Nanobody design against a phage tail assembly chaperone-like protein

The target is a bacterial phage tail assembly chaperone-like domain-containing protein.

Target sequence: MVGFLMERRFTNYDKQGVATVTYRDVEWSEIRHHRNNLLKLSDWRGLKDVVLSTPWKEYRQALRDLPQDNDTANDAADHFPRAPDA

Starting nanobody, numbered sequentially along the chain: QVQLVESGGGLVQPGGSLRLSCVASGFTVIPGALNFMGWFRQAPGKEREGLSLIDASGDGGTSYSDSVKGRFTISRDNAKNTVYLQMNSLKPEDTAVYYCVAIQFYGFYSPHYWGQGTQVTVSS

Modelled complex:
Amino acid sequence: MVGFLMERRFTNYDKQGVATVTYRDVEWSEIRHHRNNLLKLSDWRGLKDVVLSTPWKEYRQALRDLPQDNDTANDAADHFPRAPDA
Amino acid sequence: QVQLVESGGGLVQPGGSLRLSCVASGFTVIPGALNFMGWFRQAPGKEREGLSLIDASGDGGTSYSDSVKGRFTISRDNAKNTVYLQMNSLKPEDTAVYYCVAIQFYGFYSPHYWGQGTQVTVSS
Repeated sequence: MVGFLMERRFTNYDKQGVATVTYRDVEWSEIRHHRNNLLKLSDWRGLKDVVLSTPWKEYRQALRDLPQDNDTANDAADHFPRAPDA
Repeated sequence: QVQLVESGGGLVQPGGSLRLSCVASGFTVIPGALNFMGWFRQAPGKEREGLSLIDASGDGGTSYSDSVKGRFTISRDNAKNTVYLQMNSLKPEDTAVYYCVAIQFYGFYSPHYWGQGTQVTVSS
């Protein structure tokens, strides 16, 4: 289990309260760790007594395809799949 | 503001049982996020260890680390925003500070919210 998940986008406030947004570069190892963790956390949805809905099938497929679908780790982070709504 | 408050820690004999509780407040549901609550622990001189997570969306999915699988059970009371950790067959190596955690997985962004911890001591 990965205990701390990374963020790429940071918001910093100066003394006047003005916000500045900065980004860090991510590595493919971070992307793969996060993707693998989310696949693991949703594995229960594929157990034989649980029907895996089409949105969840698509979400899990998008997670598996992240390295193939993105040219860089930064792109993978920025287009990282989000879970289906309720 | 997200706040997590643990209770139920204490001193127990080896082989005994404890039940921890964690009440969450201020937790905002974000569309497209996976929302989990759960438990980590940290023994003196050791890194924080993930123990169990439960899906906070009400679908009921759970996960356990190998070190506690079969002995610990996580559960959730949806009506009260409360999660529980039932700890059975406790061993001296289970001695640690136990932390409630709430994790929102929103794409790559995944904020963690932590409680202040409750001490569990397993000793003769």

All structures and outcomes here are computational predictions of the binding interface, not measurements.

Round 1. The starting nanobody takes Y to W at position 106, G to W at 107, F to E at 108 and H to T at 112, all in CDR3. Predicted affinity decreases sharply. Originally, F108 sits among target residues including V26, I31, H34, A77 and F80. The variant cannot be placed reliably, but a charge probably suits this largely hydrophobic pocket poorly.

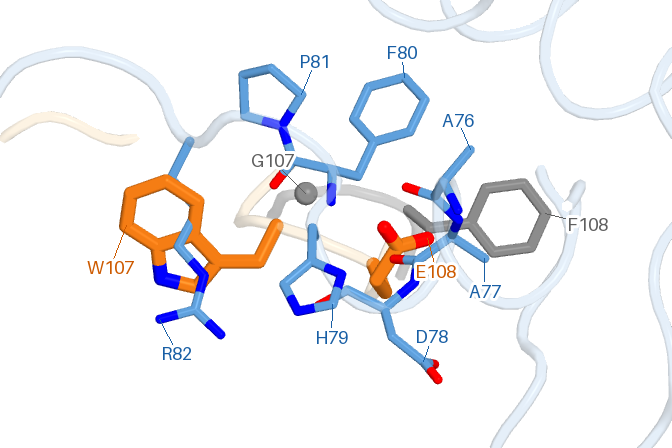
F to E at 108 and G to W at 107, overlaid on the starting pose near target A77, F80 and R82, with old side chains gray, new ones orange and target residues blue. These views use one predicted model apiece and draw its polar contacts as dashes; only those that persist from model to model count as bonds in the text.

Round 2. The replacements are A to G at position 33, L to V at 53, G to T at 61 and H to R at 112. A much weaker binder is expected. In the parent, still the starting design, L53 contacts target M1 and L41, and H112 contacts target G3 and F4. Valine may fall short, though no dependable pose confirms this.

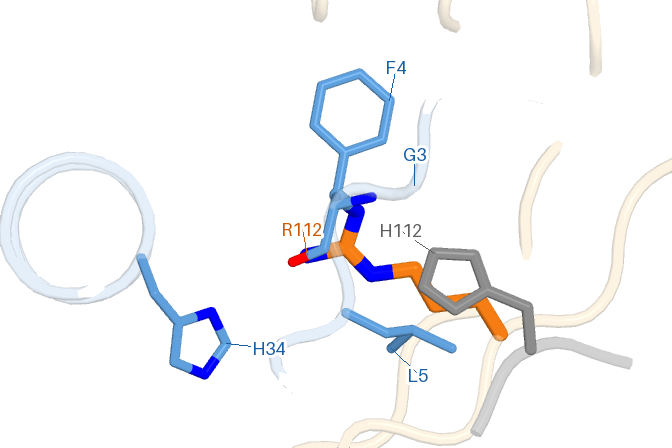
H to R at 112, beside target G3, F4 and L5.

Round 3. With G to W at position 32, L to V at 53, F to W at 105 and F to N at 108, predicted affinity falls steeply. The parent's G32 hydrogen-bonds through its backbone to target A83 and D85, while F105 lies against target H34, L38 and L41. The new contacts are uncertain; the tryptophans may crowd these sites, and asparagine offers little hydrophobic surface.

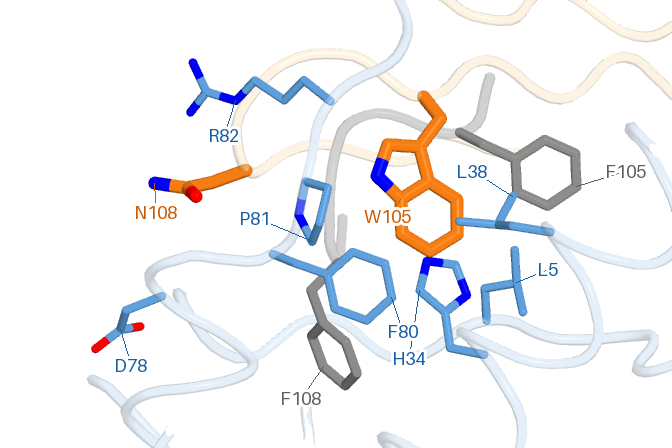
F to N at 108 and F to W at 105, overlaid on the parent's pose near target H34, L38 and F80.

Round 4. Changing L to Y at position 53 and Y to A at 106 decreases predicted affinity. The parent's Y106 both packs against and hydrogen-bonds to target R82, which alanine is unlikely to reproduce. Extra bulk near target L41 could also matter, but the pose is unresolved.

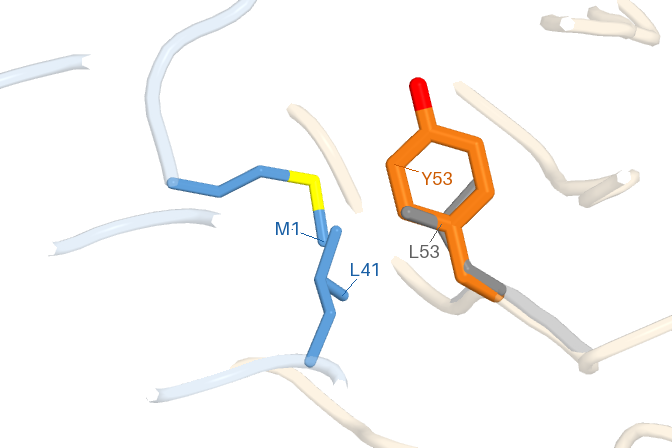
L to Y at 53, overlaid on the parent's pose beside target M1 and L41.

Round 5. CDR3 receives Y to D at position 106, F to I at 108, S to V at 110 and H to E at 112. This is expected to be a far weaker binder. No trustworthy pose emerges. Aspartate could in principle pair with target R82, but any benefit seems outweighed, perhaps by losing the rings of binder Y106 and F108.

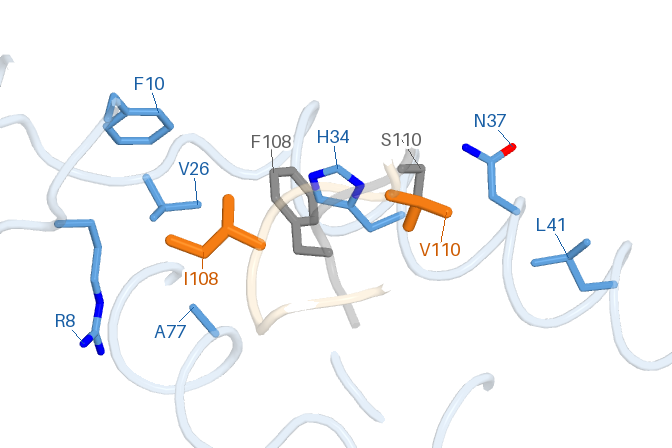
F to I at 108 and S to V at 110, with target F10, V26, H34 and A77.

Round 6. L to I at position 34 accompanies F to I at 108, and predicted affinity drops substantially. The parent's L34, in CDR1, rests on target W56 and A83. Both replacements stay hydrophobic, yet the variant has no convincing placement, suggesting that shape matters too.

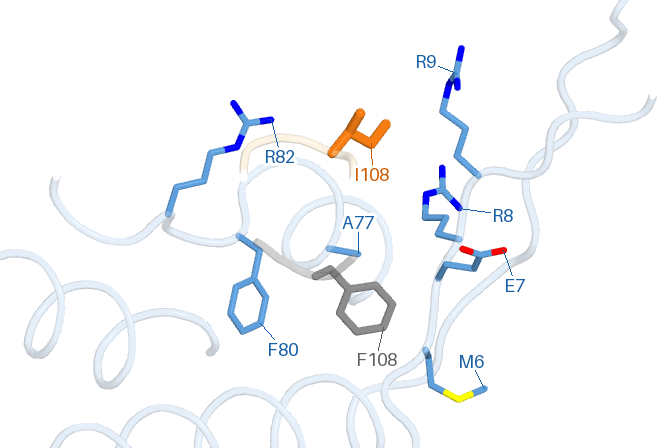
F to I at 108, overlaid on the parent's pose near target R8, A77 and F80.

Round 7. CDR3 takes Y to D at position 109, S to I at 110, P to A at 111 and H to Y at 112. Predicted affinity increases, and this design becomes the parent. Where Y109 leaned on target E7, D109 forms a salt bridge with target R8. I110 packs against target H34, which serine only grazed. Binder A111 and Y112 make no lasting contact, L34 gains target L38, and F108 loses target M6 and E7. The charge pair and added packing plausibly explain the gain, though neither is isolated.

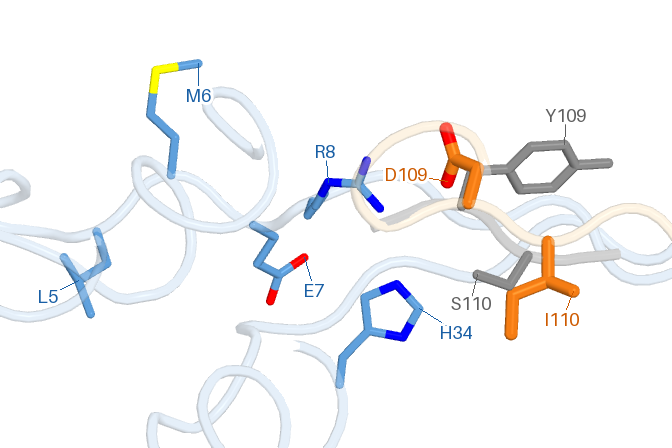
S to I at 110 and Y to D at 109, with target E7, R8 and H34.

Round 8. The replacements are G to Y at position 32, F to V at 36, F to V at 108 and D to Q at 109. Predicted binding is far weaker. The pose is uncertain, but neutral glutamine cannot keep the salt bridge to target R8, and the valines offer less surface to target L41 and the pocket around target I31.

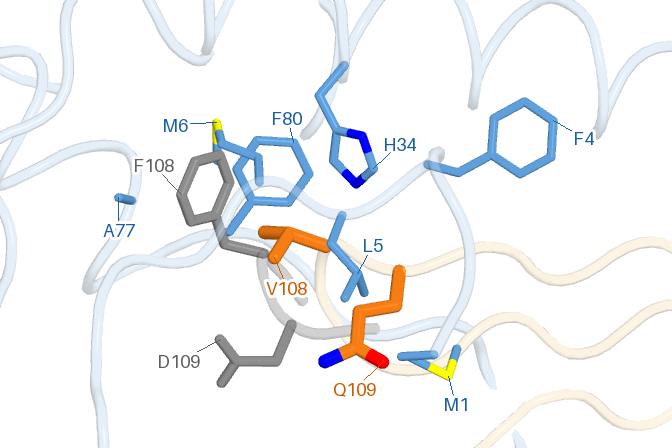
F to V at 108 and D to Q at 109, with target H34, A77 and F80.

Round 9. Combining G to S at position 32, L to V at 34, D to R at 55 and F to I at 108 greatly decreases predicted affinity. The parent's D55 touches target W44, and its L34 reaches target L38, W56 and A83. Shorter hydrophobic side chains or a long, cationic arginine could each interfere; without a reliable pose, the cause stays open.

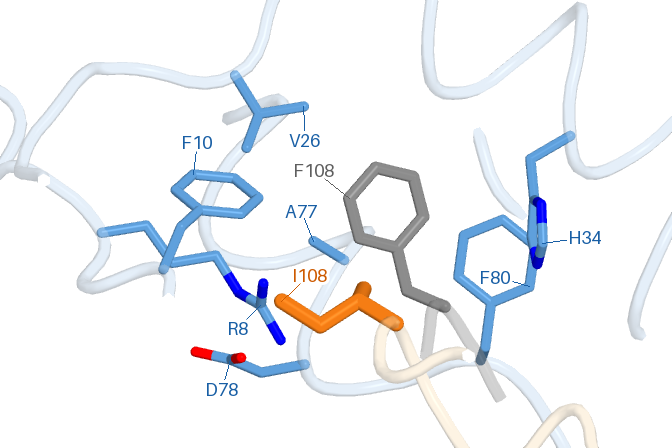
F to I at 108, overlaid on the parent's pose near target V26, H34 and F80.

Round 10. The variant carries G to Y at position 60, Y to Q at 106, G to F at 107 and F to V at 108. It is expected to bind much more weakly. The backbone of the parent's G107 hydrogen-bonds to target H34. A ring here might distort CDR3 just as the neighbouring rings are removed, although the new geometry is unresolved.

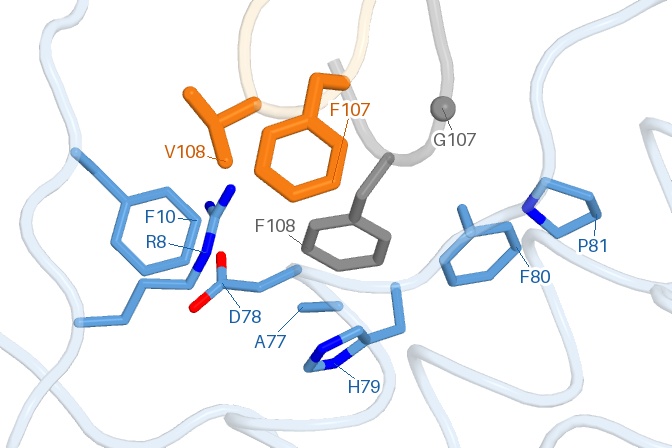
F to V at 108 and G to F at 107, overlaid on the parent's pose near target F10, A77 and F80.

Round 11. After T to I at position 28 and D to G at 59, predicted affinity is essentially unchanged, and the parent stays. Binder position 28 has no persistent target contact either way. D59 rests against target W44 while glycine only brushes it, so that contact appears to contribute little.

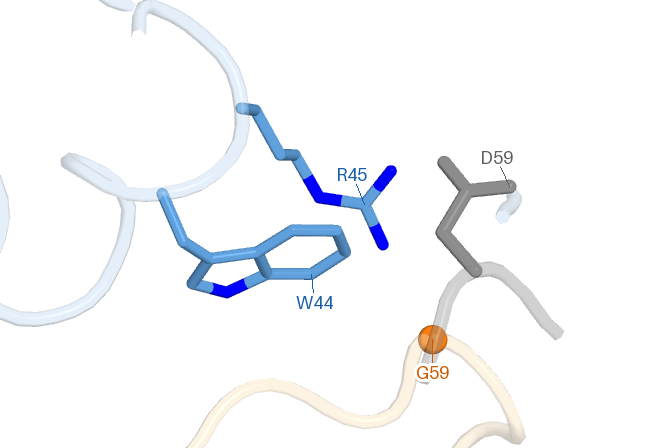
D to G at 59, beside target W44 and R45.

Round 12. Pairing L to F at position 34 with F to V at 108 brings a large decrease in predicted affinity. The variant finds no dependable placement. Valine probably underfills the pocket, while phenylalanine may fit poorly between target L38, W56 and A83.

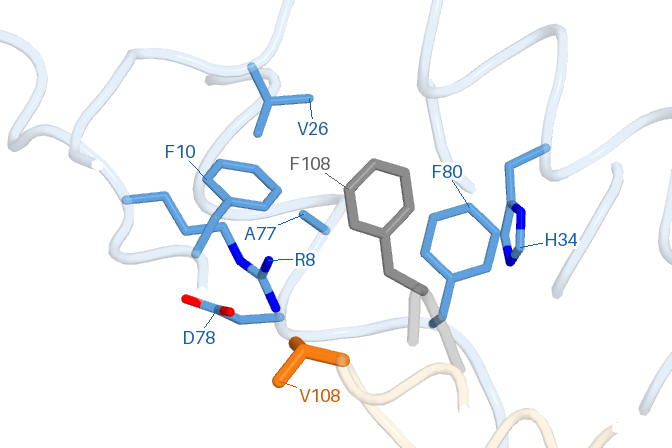
F to V at 108, overlaid on the parent's pose near target V26, H34 and F80.

Round 13. The replacements are F to I at position 36 and F to Y at 105. The result is expected to be a much stronger binder and becomes the parent. I36, in CDR1, keeps the contact with target L41. F105 lay against target L38 and L41; Y105 packs against target H34 and L38 and hydrogen-bonds to that histidine, presumably through its hydroxyl.

The pose also shifts. Binder L53 gains target N37 and L41, and binder S63 gains target K40, while L34 leaves target L38 and W56, and D55 leaves target W44. The new bond and the repositioning may both help, but neither replacement can be credited alone.

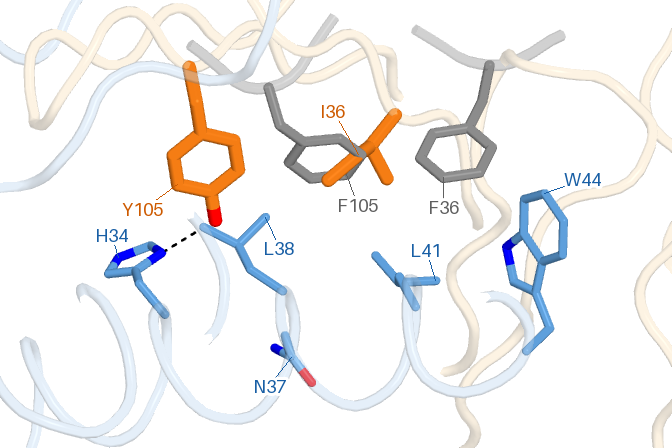
F to Y at 105 and F to I at 36, with target H34, L38 and L41.

Round 14. With Y to E at position 106 and F to L at 108, predicted affinity decreases sharply. In the parent, Y106 still engages target R82, and F108 nestles among target F10, I31, H34, A77 and F80. The new contacts are unclear, but a complementary charge and an aliphatic side chain apparently cannot replace this pair of rings.

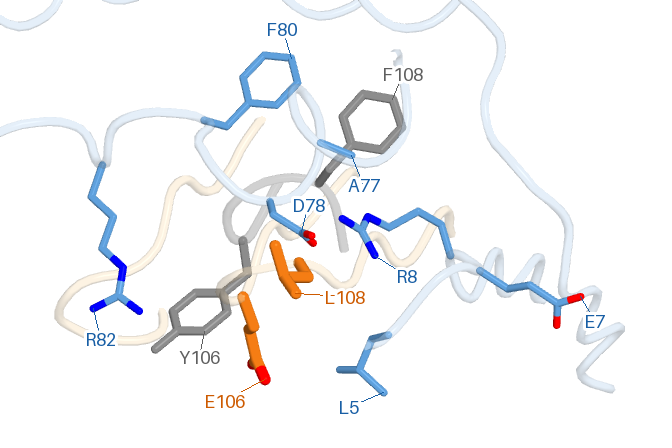
F to L at 108 and Y to E at 106, with target A77, F80 and R82.

Round 15. Replacing I to Y at position 110 and Y to V at 113 is expected to give a far weaker binder. Y110 keeps isoleucine's backbone hydrogen bonds to target R9 and T11 and its packing against target F10, but loses target H34. V113 still touches target Y13. Although binder F108 gains target V26 and E30, D109 loses its salt bridge, made in this parent with target R9, and W114 loses its backbone bond to target Y13. Together the replacements seem to loosen pairing along the target's strand.

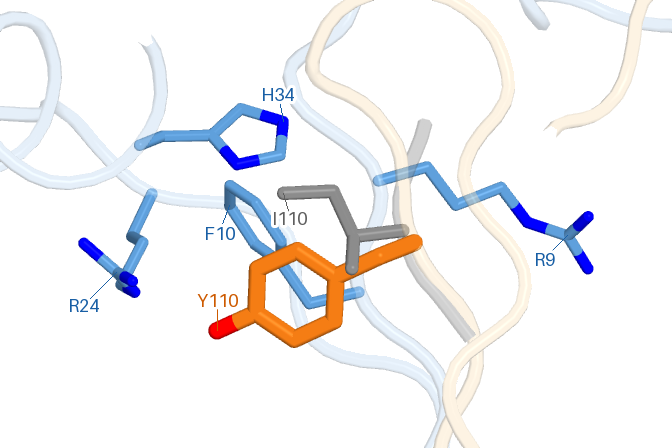
I to Y at 110, with target R9, F10 and H34.

Round 16. A to F at position 33 and G to F at 61 lower predicted affinity greatly. The parent's A33 only skims target A83, while G61, in CDR2, shares a backbone hydrogen bond with target L41. No reliable pose results; such a close backbone approach may leave no room for a ring.

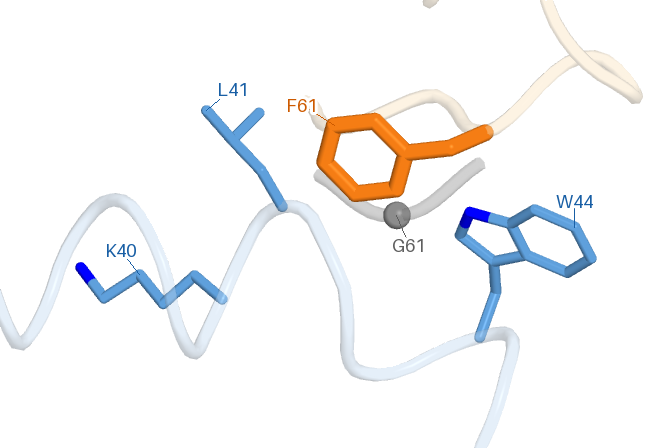
G to F at 61, beside target K40, L41 and W44.

The best design overall comes from round 13 and is expected to be a much stronger binder than the start. It combines I36 and Y105 with D109, I110, A111 and Y112 from round 7, and its interface is confidently modelled.

Final sequence: QVQLVESGGGLVQPGGSLRLSCVASGFTVIPGALNIMGWFRQAPGKEREGLSLIDASGDGGTSYSDSVKGRFTISRDNAKNTVYLQMNSLKPEDTAVYYCVAIQYYGFDIAYYWGQGTQVTVSS

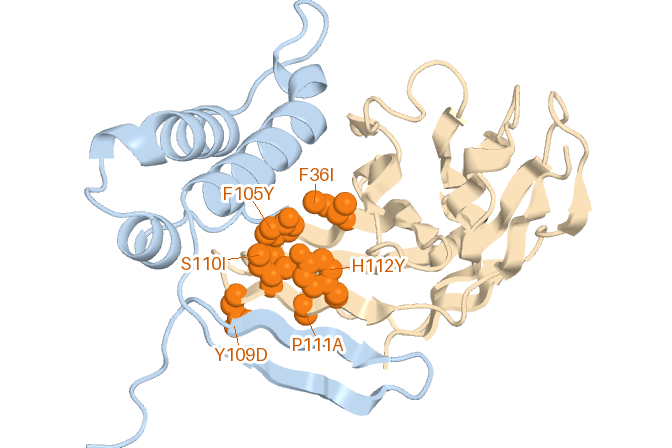
The final complex, with the target pale blue, the binder pale orange and side chains that differ from the start as orange spheres.

Against this target, the predictions favor an aromatic CDR3: Y105 hydrogen-bonding to target H34, Y106 against target R82, and F108 in the hydrophobic pocket. Next comes a stretch that follows the target's strand, with acidic D109 at target R9, branched I110 against target F10 and H34, and backbone bonds from binder I110, Y112 and W114 to target R9, T11 and Y13. Elsewhere, the binder's aliphatic I36 and L53 cover target L41, and its small G32 and G61 make backbone hydrogen bonds.

The predictions disfavor designs that put bulk at binder positions 32, 61 or 107, replace Y106, or combine Y110 with V113. Most consistently, every variant with E, N, I, V or L in place of F108 is predicted to bind far more weakly. These replacements always come with others, so their individual costs remain inferences.